Interviewer: What surface does the binder cover on this target, a DUF6036 family nucleotidyltransferase from Betaproteobacteria?

Designer: A largely hydrophobic patch of helices, bordered by loops bearing charged residues. Two binder helices lie across it. The structures, and every call on whether binding rises, falls or holds, are computed rather than measured.

Interviewer: The target sequence is MMREELEHIIRASGDITDQCEFVIVGSQSMLGSVPSPEAVFTVSMEADIYPLQAPELADRIDGAIGEGSQFHQSYGYYAQGVGPDTATLPKDWMQRVHRVQNGNTNDRVGYCLGVLDLFLAKAAAGRSKPRVLHGAV

The starting binder is QESEKEKIKEKMYRIVYEYFKAQDEFEKMEKNLKENGESPEELEELEEMFDRLEEKFLKRLIKFEKKLEEAQ

Computed backbone of the complex, before any changes:
Amino acid sequence: MMREELEHIIRASGDITDQCEFVIVGSQSMLGSVPSPEAVFTVSMEADIYPLQAPELADRIDGAIGEGSQFHQSYGYYAQGVGPDTATLPKDWMQRVHRVQNGNTNDRVGYCLGVLDLFLAKAAAGRSKPRVLHGAV
Amino acid sequence: QESEKEKIKEKMYRIVYEYFKAQDEFEKMEKNLKENGESPEELEELEEMFDRLEEKFLKRLIKFEKKLEEAQ
Repeated sequence: MMREELEHIIRASGDITDQCEFVIVGSQSMLGSVPSPEAVFTVSMEADIYPLQAPELADRIDGAIGEGSQFHQSYGYYAQGVGPDTATLPKDWMQRVHRVQNGNTNDRVGYCLGVLDLFLAKAAAGRSKPRVLHGAV
Repeated sequence: QESEKEKIKEKMYRIVYEYFKAQDEFEKMEKNLKENGESPEELEELEEMFDRLEEKFLKRLIKFEKKLEEAQ
């Protein structure tokens, strides 16, 4: 998805949940540090997101702007509301996030995972046992 | 300087995207082994092979992270 589409999802998530801070996990985290990636990296239309301070409200995001919603039908992109336990992250992951916050997000902030944290989260999610190289977990 | 940092970051995220594709293929292979009632040894061999692949991806990411620091 494009950077502006992620910004729209952050704004909509704020309107749905009355929250100001969101975590972006998964492949769209790239848009936090690389706002105009090559077209091959824009094929996915799903943004994985949760409210930082109220992660239980992620189900409202999924219900309102998720896959198959009117939002998805109207715009062609969508959110997936995820739990914070969906991503196993190193303790200092917040120090490496990239912020997405502007007028288009209505001043709500999306915290996009840094590249190493994104890799480690995906590696942990697919495995039953951590390794030393995954050692931040 | 800023442009160099962005190019390095894009390469790092490209490595992560290739890893996502590799993990998706591993999950398909793992599911197929479980459904066909294959031995625990075959499943463990597949997991070890993928662990070595993950290690290669992580080493590449660390290498580019060092380049990013040097670009400062």

Each step mutates the parent, the best binder so far. Would you order M12F with E54D?

Designer: No, predicted binding drops. M12, on the first helix, packs against target V115, while E54, on the second, only grazes target F119, A123 and R127. The variant cannot be placed reliably, so neither mutation can be singled out.

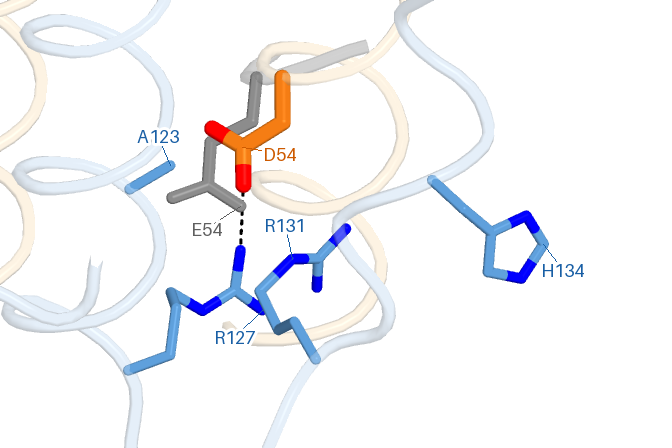
E54D near target A123, R127, R131 and H134, with the old side chain gray, the new one orange and target residues blue. Dashes in these pictures mark polar contacts in a single prediction; the description keeps to bonds found in a majority of the models.

Interviewer: Your verdict on E65A?

Designer: Neutral, as predicted, so the parent stays. E65, on the second helix, rests against target L116. That contact may be dispensable, though the alanine variant's pose is uncertain.

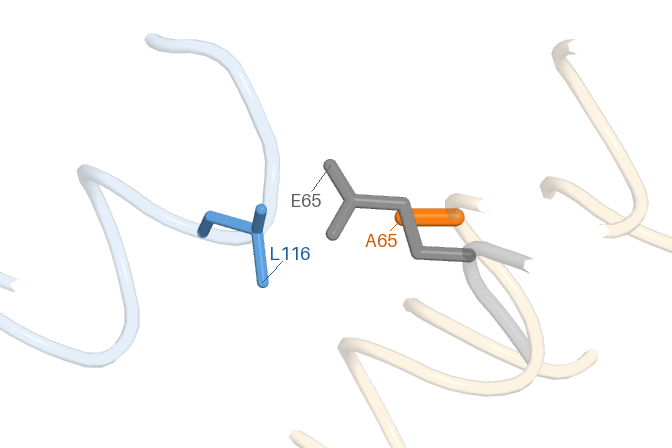
E65A beside target L116.

Interviewer: Is F50M stronger, weaker or unchanged?

Designer: No change is expected. Both side chains merely brush target R127 from the second helix, so there is probably little to gain or lose. Binder Q23 drops a hydrogen bond to target K122 without evident cost.

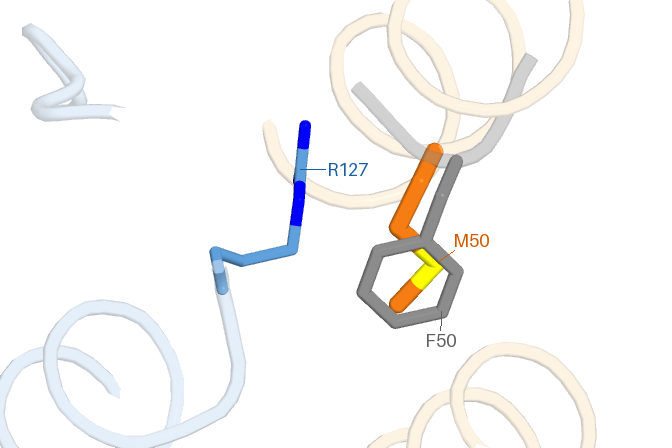
F50M beside target R127.

Interviewer: Which ranks higher, L61Y or the parent?

Designer: The parent is predicted to bind more strongly. L61, on the second helix, sits against target L116 and F119. Tyrosine gives no dependable pose, but its bulk and hydroxyl may suit that greasy spot poorly.

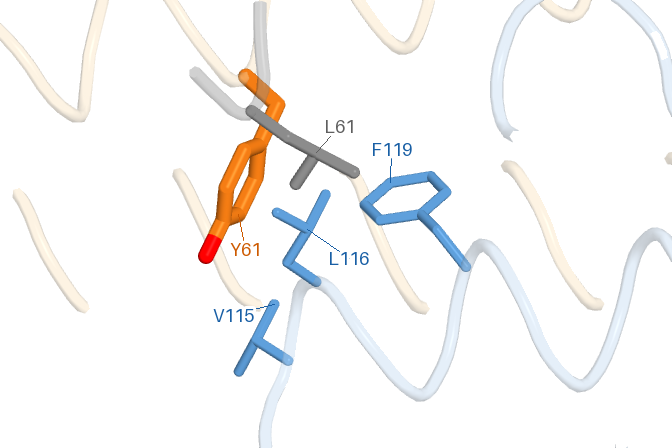
L61Y among target V115, L116 and F119.

Interviewer: Is E6D with L61W worth ordering?

Designer: No, modelled binding falls. E6, early in the first helix, hardly reaches target V34 and P35. The pose is unresolved, but another large ring replacing L61 makes me suspect crowding at target L116 and F119.

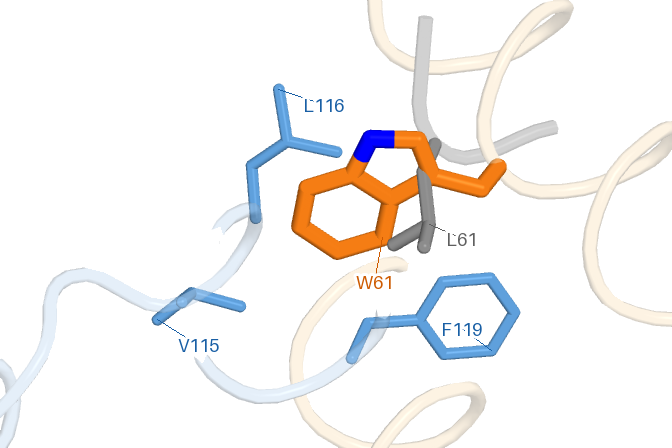
L61W among target V115, L116 and F119.

Interviewer: How do you judge D24L with L58N?

Designer: Detrimental, by prediction. The mutations remove an acid that pairs with target K122 and a leucine that packs on target F119. Either could matter, and there is no trustworthy pose to consult.

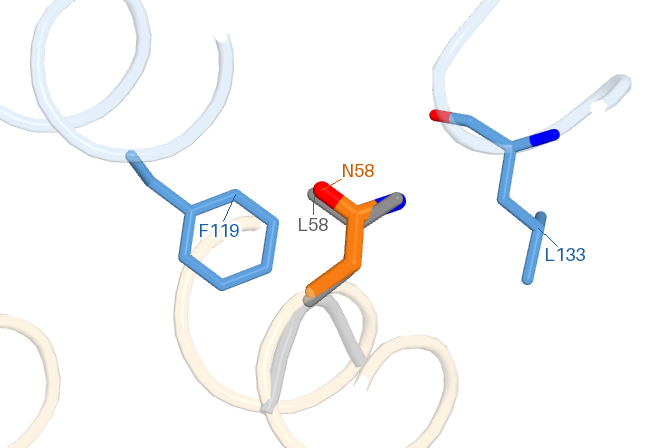
L58N near target F119 and L133, with the variant laid onto the parent's pose.

Interviewer: Where would you file Y13H with D51N?

Designer: Under weaker predicted binders. Y13, on the first helix, packs on target M30, V115 and L118 and hydrogen-bonds to the target backbone. D51, on the second, forms salt bridges with target R127 and R131. Less hydrophobic packing or the missing charge could be responsible, but the variant's placement is unclear.

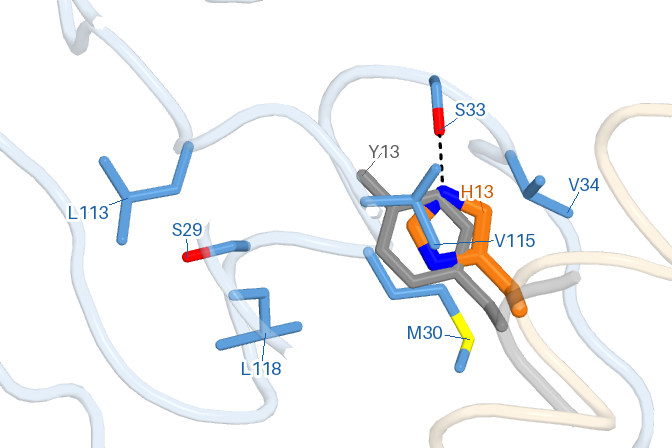
Y13H near target M30, S33, V34, L113, V115 and L118.

Interviewer: Rank R14H with E30R against the parent.

Designer: The variant appears stronger in the model and becomes the parent. H14 keeps the arginine's packing on target F41 and replaces its salt bridge to target E38 with a hydrogen bond. Binder position 30 goes from no steady contact to grazing target G126. Binder Y13 also gains target V34 and F41 while losing a bond to target L113's backbone. The credit cannot be divided.

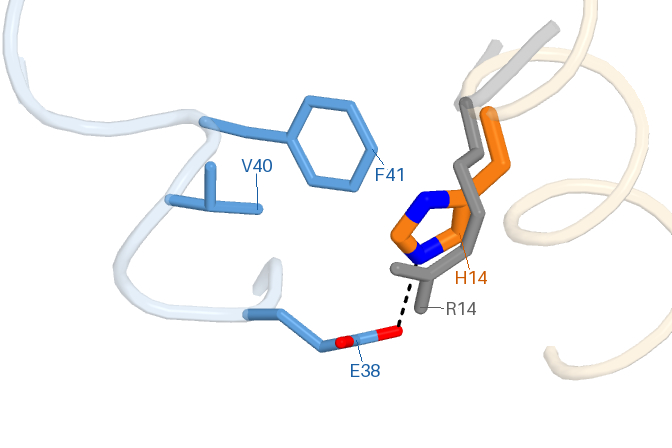
R14H near target E38, V40 and F41.

Interviewer: Should I order Y13I?

Designer: Yes, predicted binding improves greatly, and it carries forward. Isoleucine keeps the packing on target M30, V34, F41 and V115, giving up target L118 and a hydrogen bond to target S33. Binder E10 also stops sitting near the like-charged target E38, though binder D51 loses its bridge to target R127. I infer that a compact, nonpolar side chain fits this hydrophobic cluster better than a polar ring.

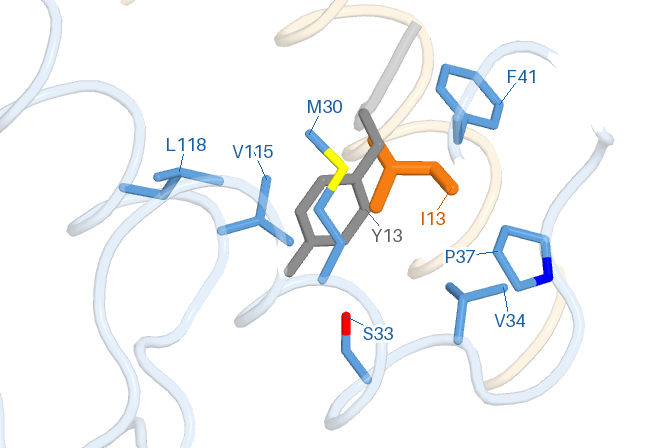
Y13I among target M30, S33, V34, F41, V115 and L118.

Interviewer: What is the verdict on H14Y with Y19T?

Designer: Severely detrimental, the prediction says. H14 engages target E38 and F41, while Y19, further along the first helix, lies against target F119, K122 and A123. Threonine probably cannot cover that area, but with two mutations and no firm pose, the cause stays open.

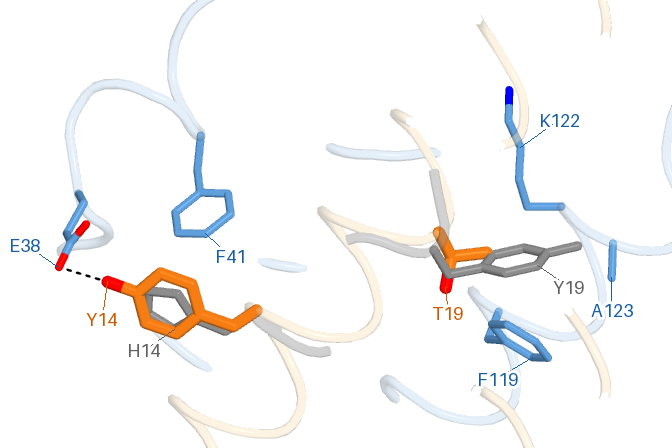
H14Y and Y19T with target E38, F41, F119, K122 and A123.

Interviewer: Stronger, weaker or the same for Y19M with E54Y?

Designer: Much weaker, as computed. Y19 loses its ring, and E54, which in this parent packs on target A123 and bridges to target R127 and R131, loses its charge. No reliable structure shows what replaces those contacts.

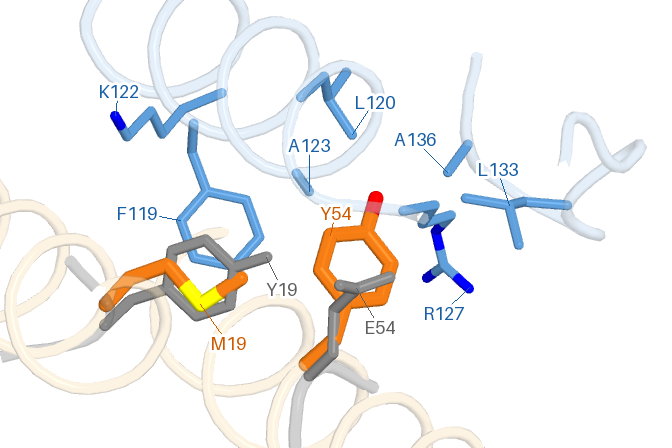
E54Y and Y19M near target F119, K122, A123 and R127.

Interviewer: How does E54Y alone compare with the parent?

Designer: The parent is predicted to be stronger. Tyrosine packs on target F119 and A123 but forfeits both salt bridges, and binder D51 regaining target R127 apparently doesn't compensate. The arginine loop seems to prefer an acid here. This drop is smaller than the pair's, suggesting Y19M does harm too.

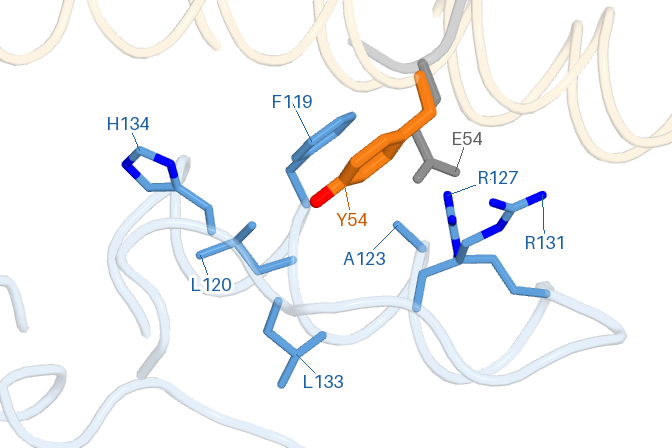
E54Y near target F119, A123, R127 and R131.

Interviewer: Would you order V16F with F20T?

Designer: Yes, binding is expected to improve, making this the new parent. V16 touches only target V115, whereas F16 reaches target M30, V115, L118, F119 and K122. One helical turn away, F20 packs on target M30, L118 and K122, while T20 just skims K122. The ring effectively relocates, and the smaller threonine may make room for it. Binder D51 also recovers target R127. Neither mutation is tested alone.

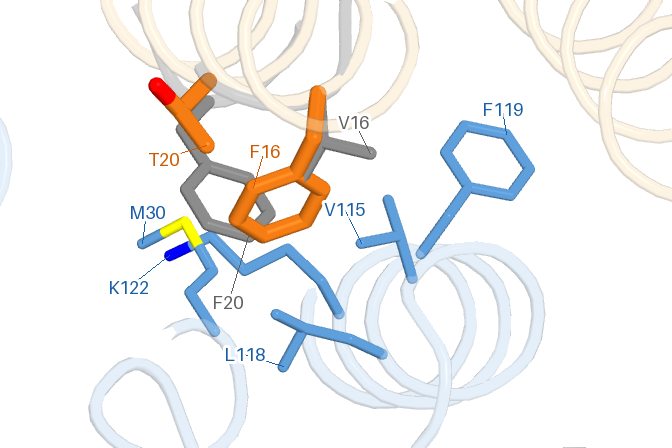
V16F and F20T against target M30, V115, L118, F119 and K122.

Interviewer: And your call on F16I with L61W?

Designer: Heavily detrimental in the prediction, with no settled pose. Isoleucine probably cannot span the patch F16 covers, and tryptophan again puts bulk where L61 meets target F119. Both may contribute.

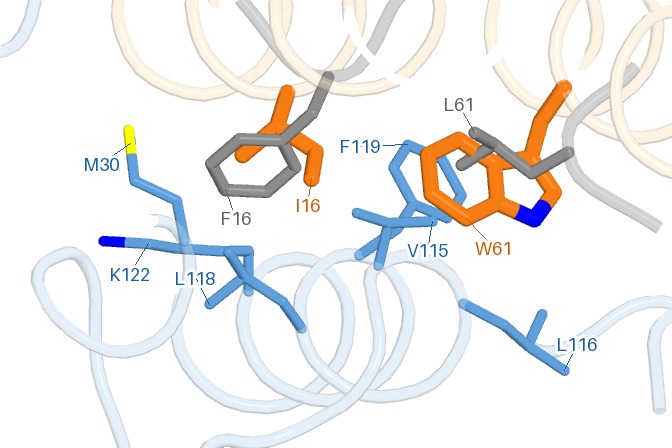
F16I and L61W near target M30, V115, L116, L118, F119 and K122.

Interviewer: Which bin does M12I go in?

Designer: Weaker, by a large predicted margin. M12's packing on target V115 hardly explains so much, and the variant has no credible pose. Perhaps the site needs a flexible, unbranched chain, which would also fit the earlier result involving M12F.

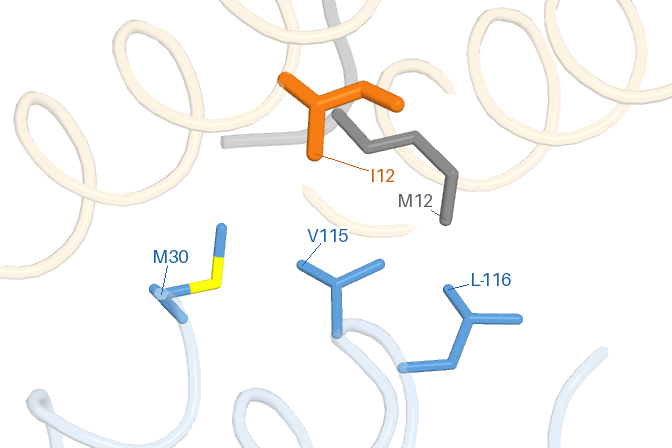
M12I near target M30, V115 and L116.

Interviewer: Which binds more strongly, E54D alone or the parent?

Designer: Neither; the predictions look equivalent, so the parent stays. Glutamate bridges to target R131 and aspartate to target R127, although binder I62 slips off target L116. Charge seems to matter more than length. That points toward M12F in the first step, albeit on a different parent.

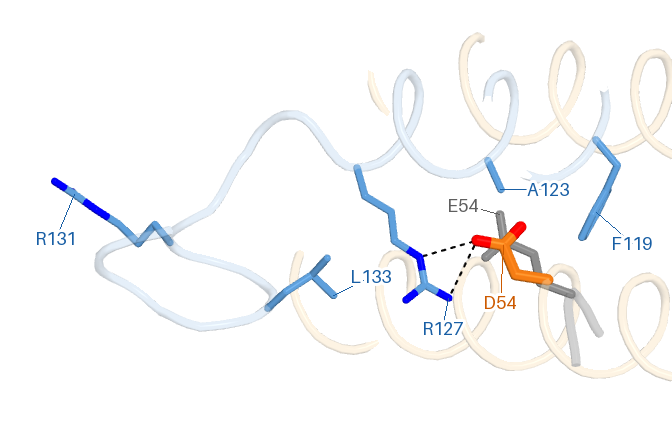
E54D near target R127 and R131.

Interviewer: Is Y19F with L68S one to order?

Designer: No, computed binding drops. F19 keeps tyrosine's packing on target F119, K122 and A123, and S68, late in the second helix, loses leucine's faint touch on target H98. Elsewhere, binder F16, D51 and L58 lose target V115, R127 and L133 respectively, while binder T20 packs on target K122. Those losses may explain it, but I can't assign them to either mutation.

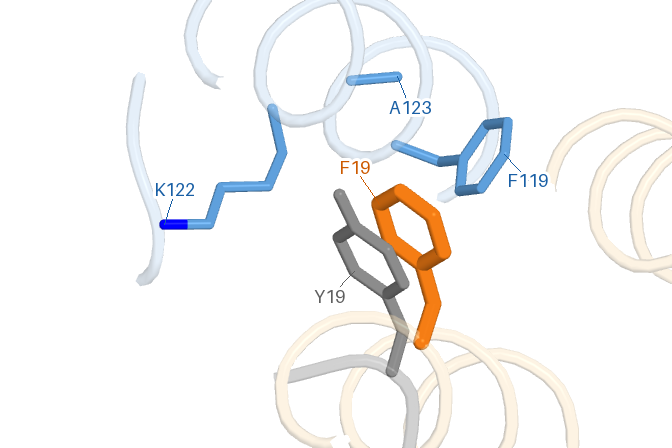
Y19F against target F119, K122 and A123.

Interviewer: Which design comes out best overall?

Designer: The one carrying Y13I, R14H, V16F, F20T and E30R. It is predicted to bind far better than the start, with a confidently modelled interface.

Its sequence is QESEKEKIKEKMIHIFYEYTKAQDEFEKMRKNLKENGESPEELEELEEMFDRLEEKFLKRLIKFEKKLEEAQ

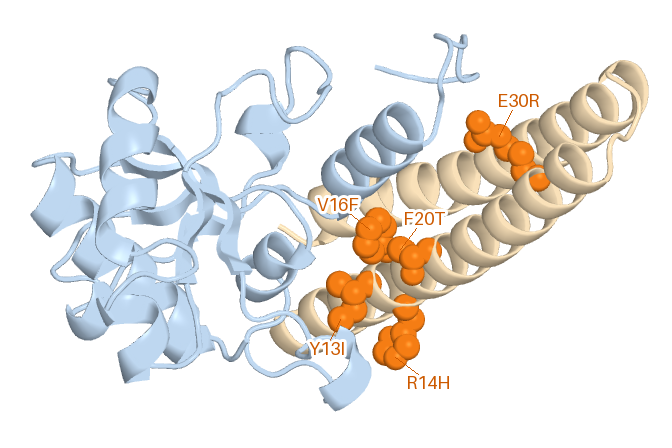
The final complex, with the target pale blue, the binder pale orange and side chains that differ from the start as orange spheres.

Interviewer: So what does this target want from a binder?

Designer: The predictions favor a closely fitted hydrophobic core. On the binder's first helix, that means methionine at 12 against target V115, isoleucine at 13 against target V34 and F41, and phenylalanine at 16, paired with a small residue at 20, across target M30, L118 and F119. The best model also has H14 bonding to target E38 and Y19 covering target F119, K122 and A123.

On the second helix, they favor keeping L58 and L61 against target F119, and acids at 51 and 54 facing target R127 and R131. Position 54 accepts either acid, and 50 and 65 appear tolerant.

They argue against isoleucine at 12, large rings at 61 and tyrosine at 54. Replacing F16 or Y19 also looks risky, though that evidence comes only from paired mutations.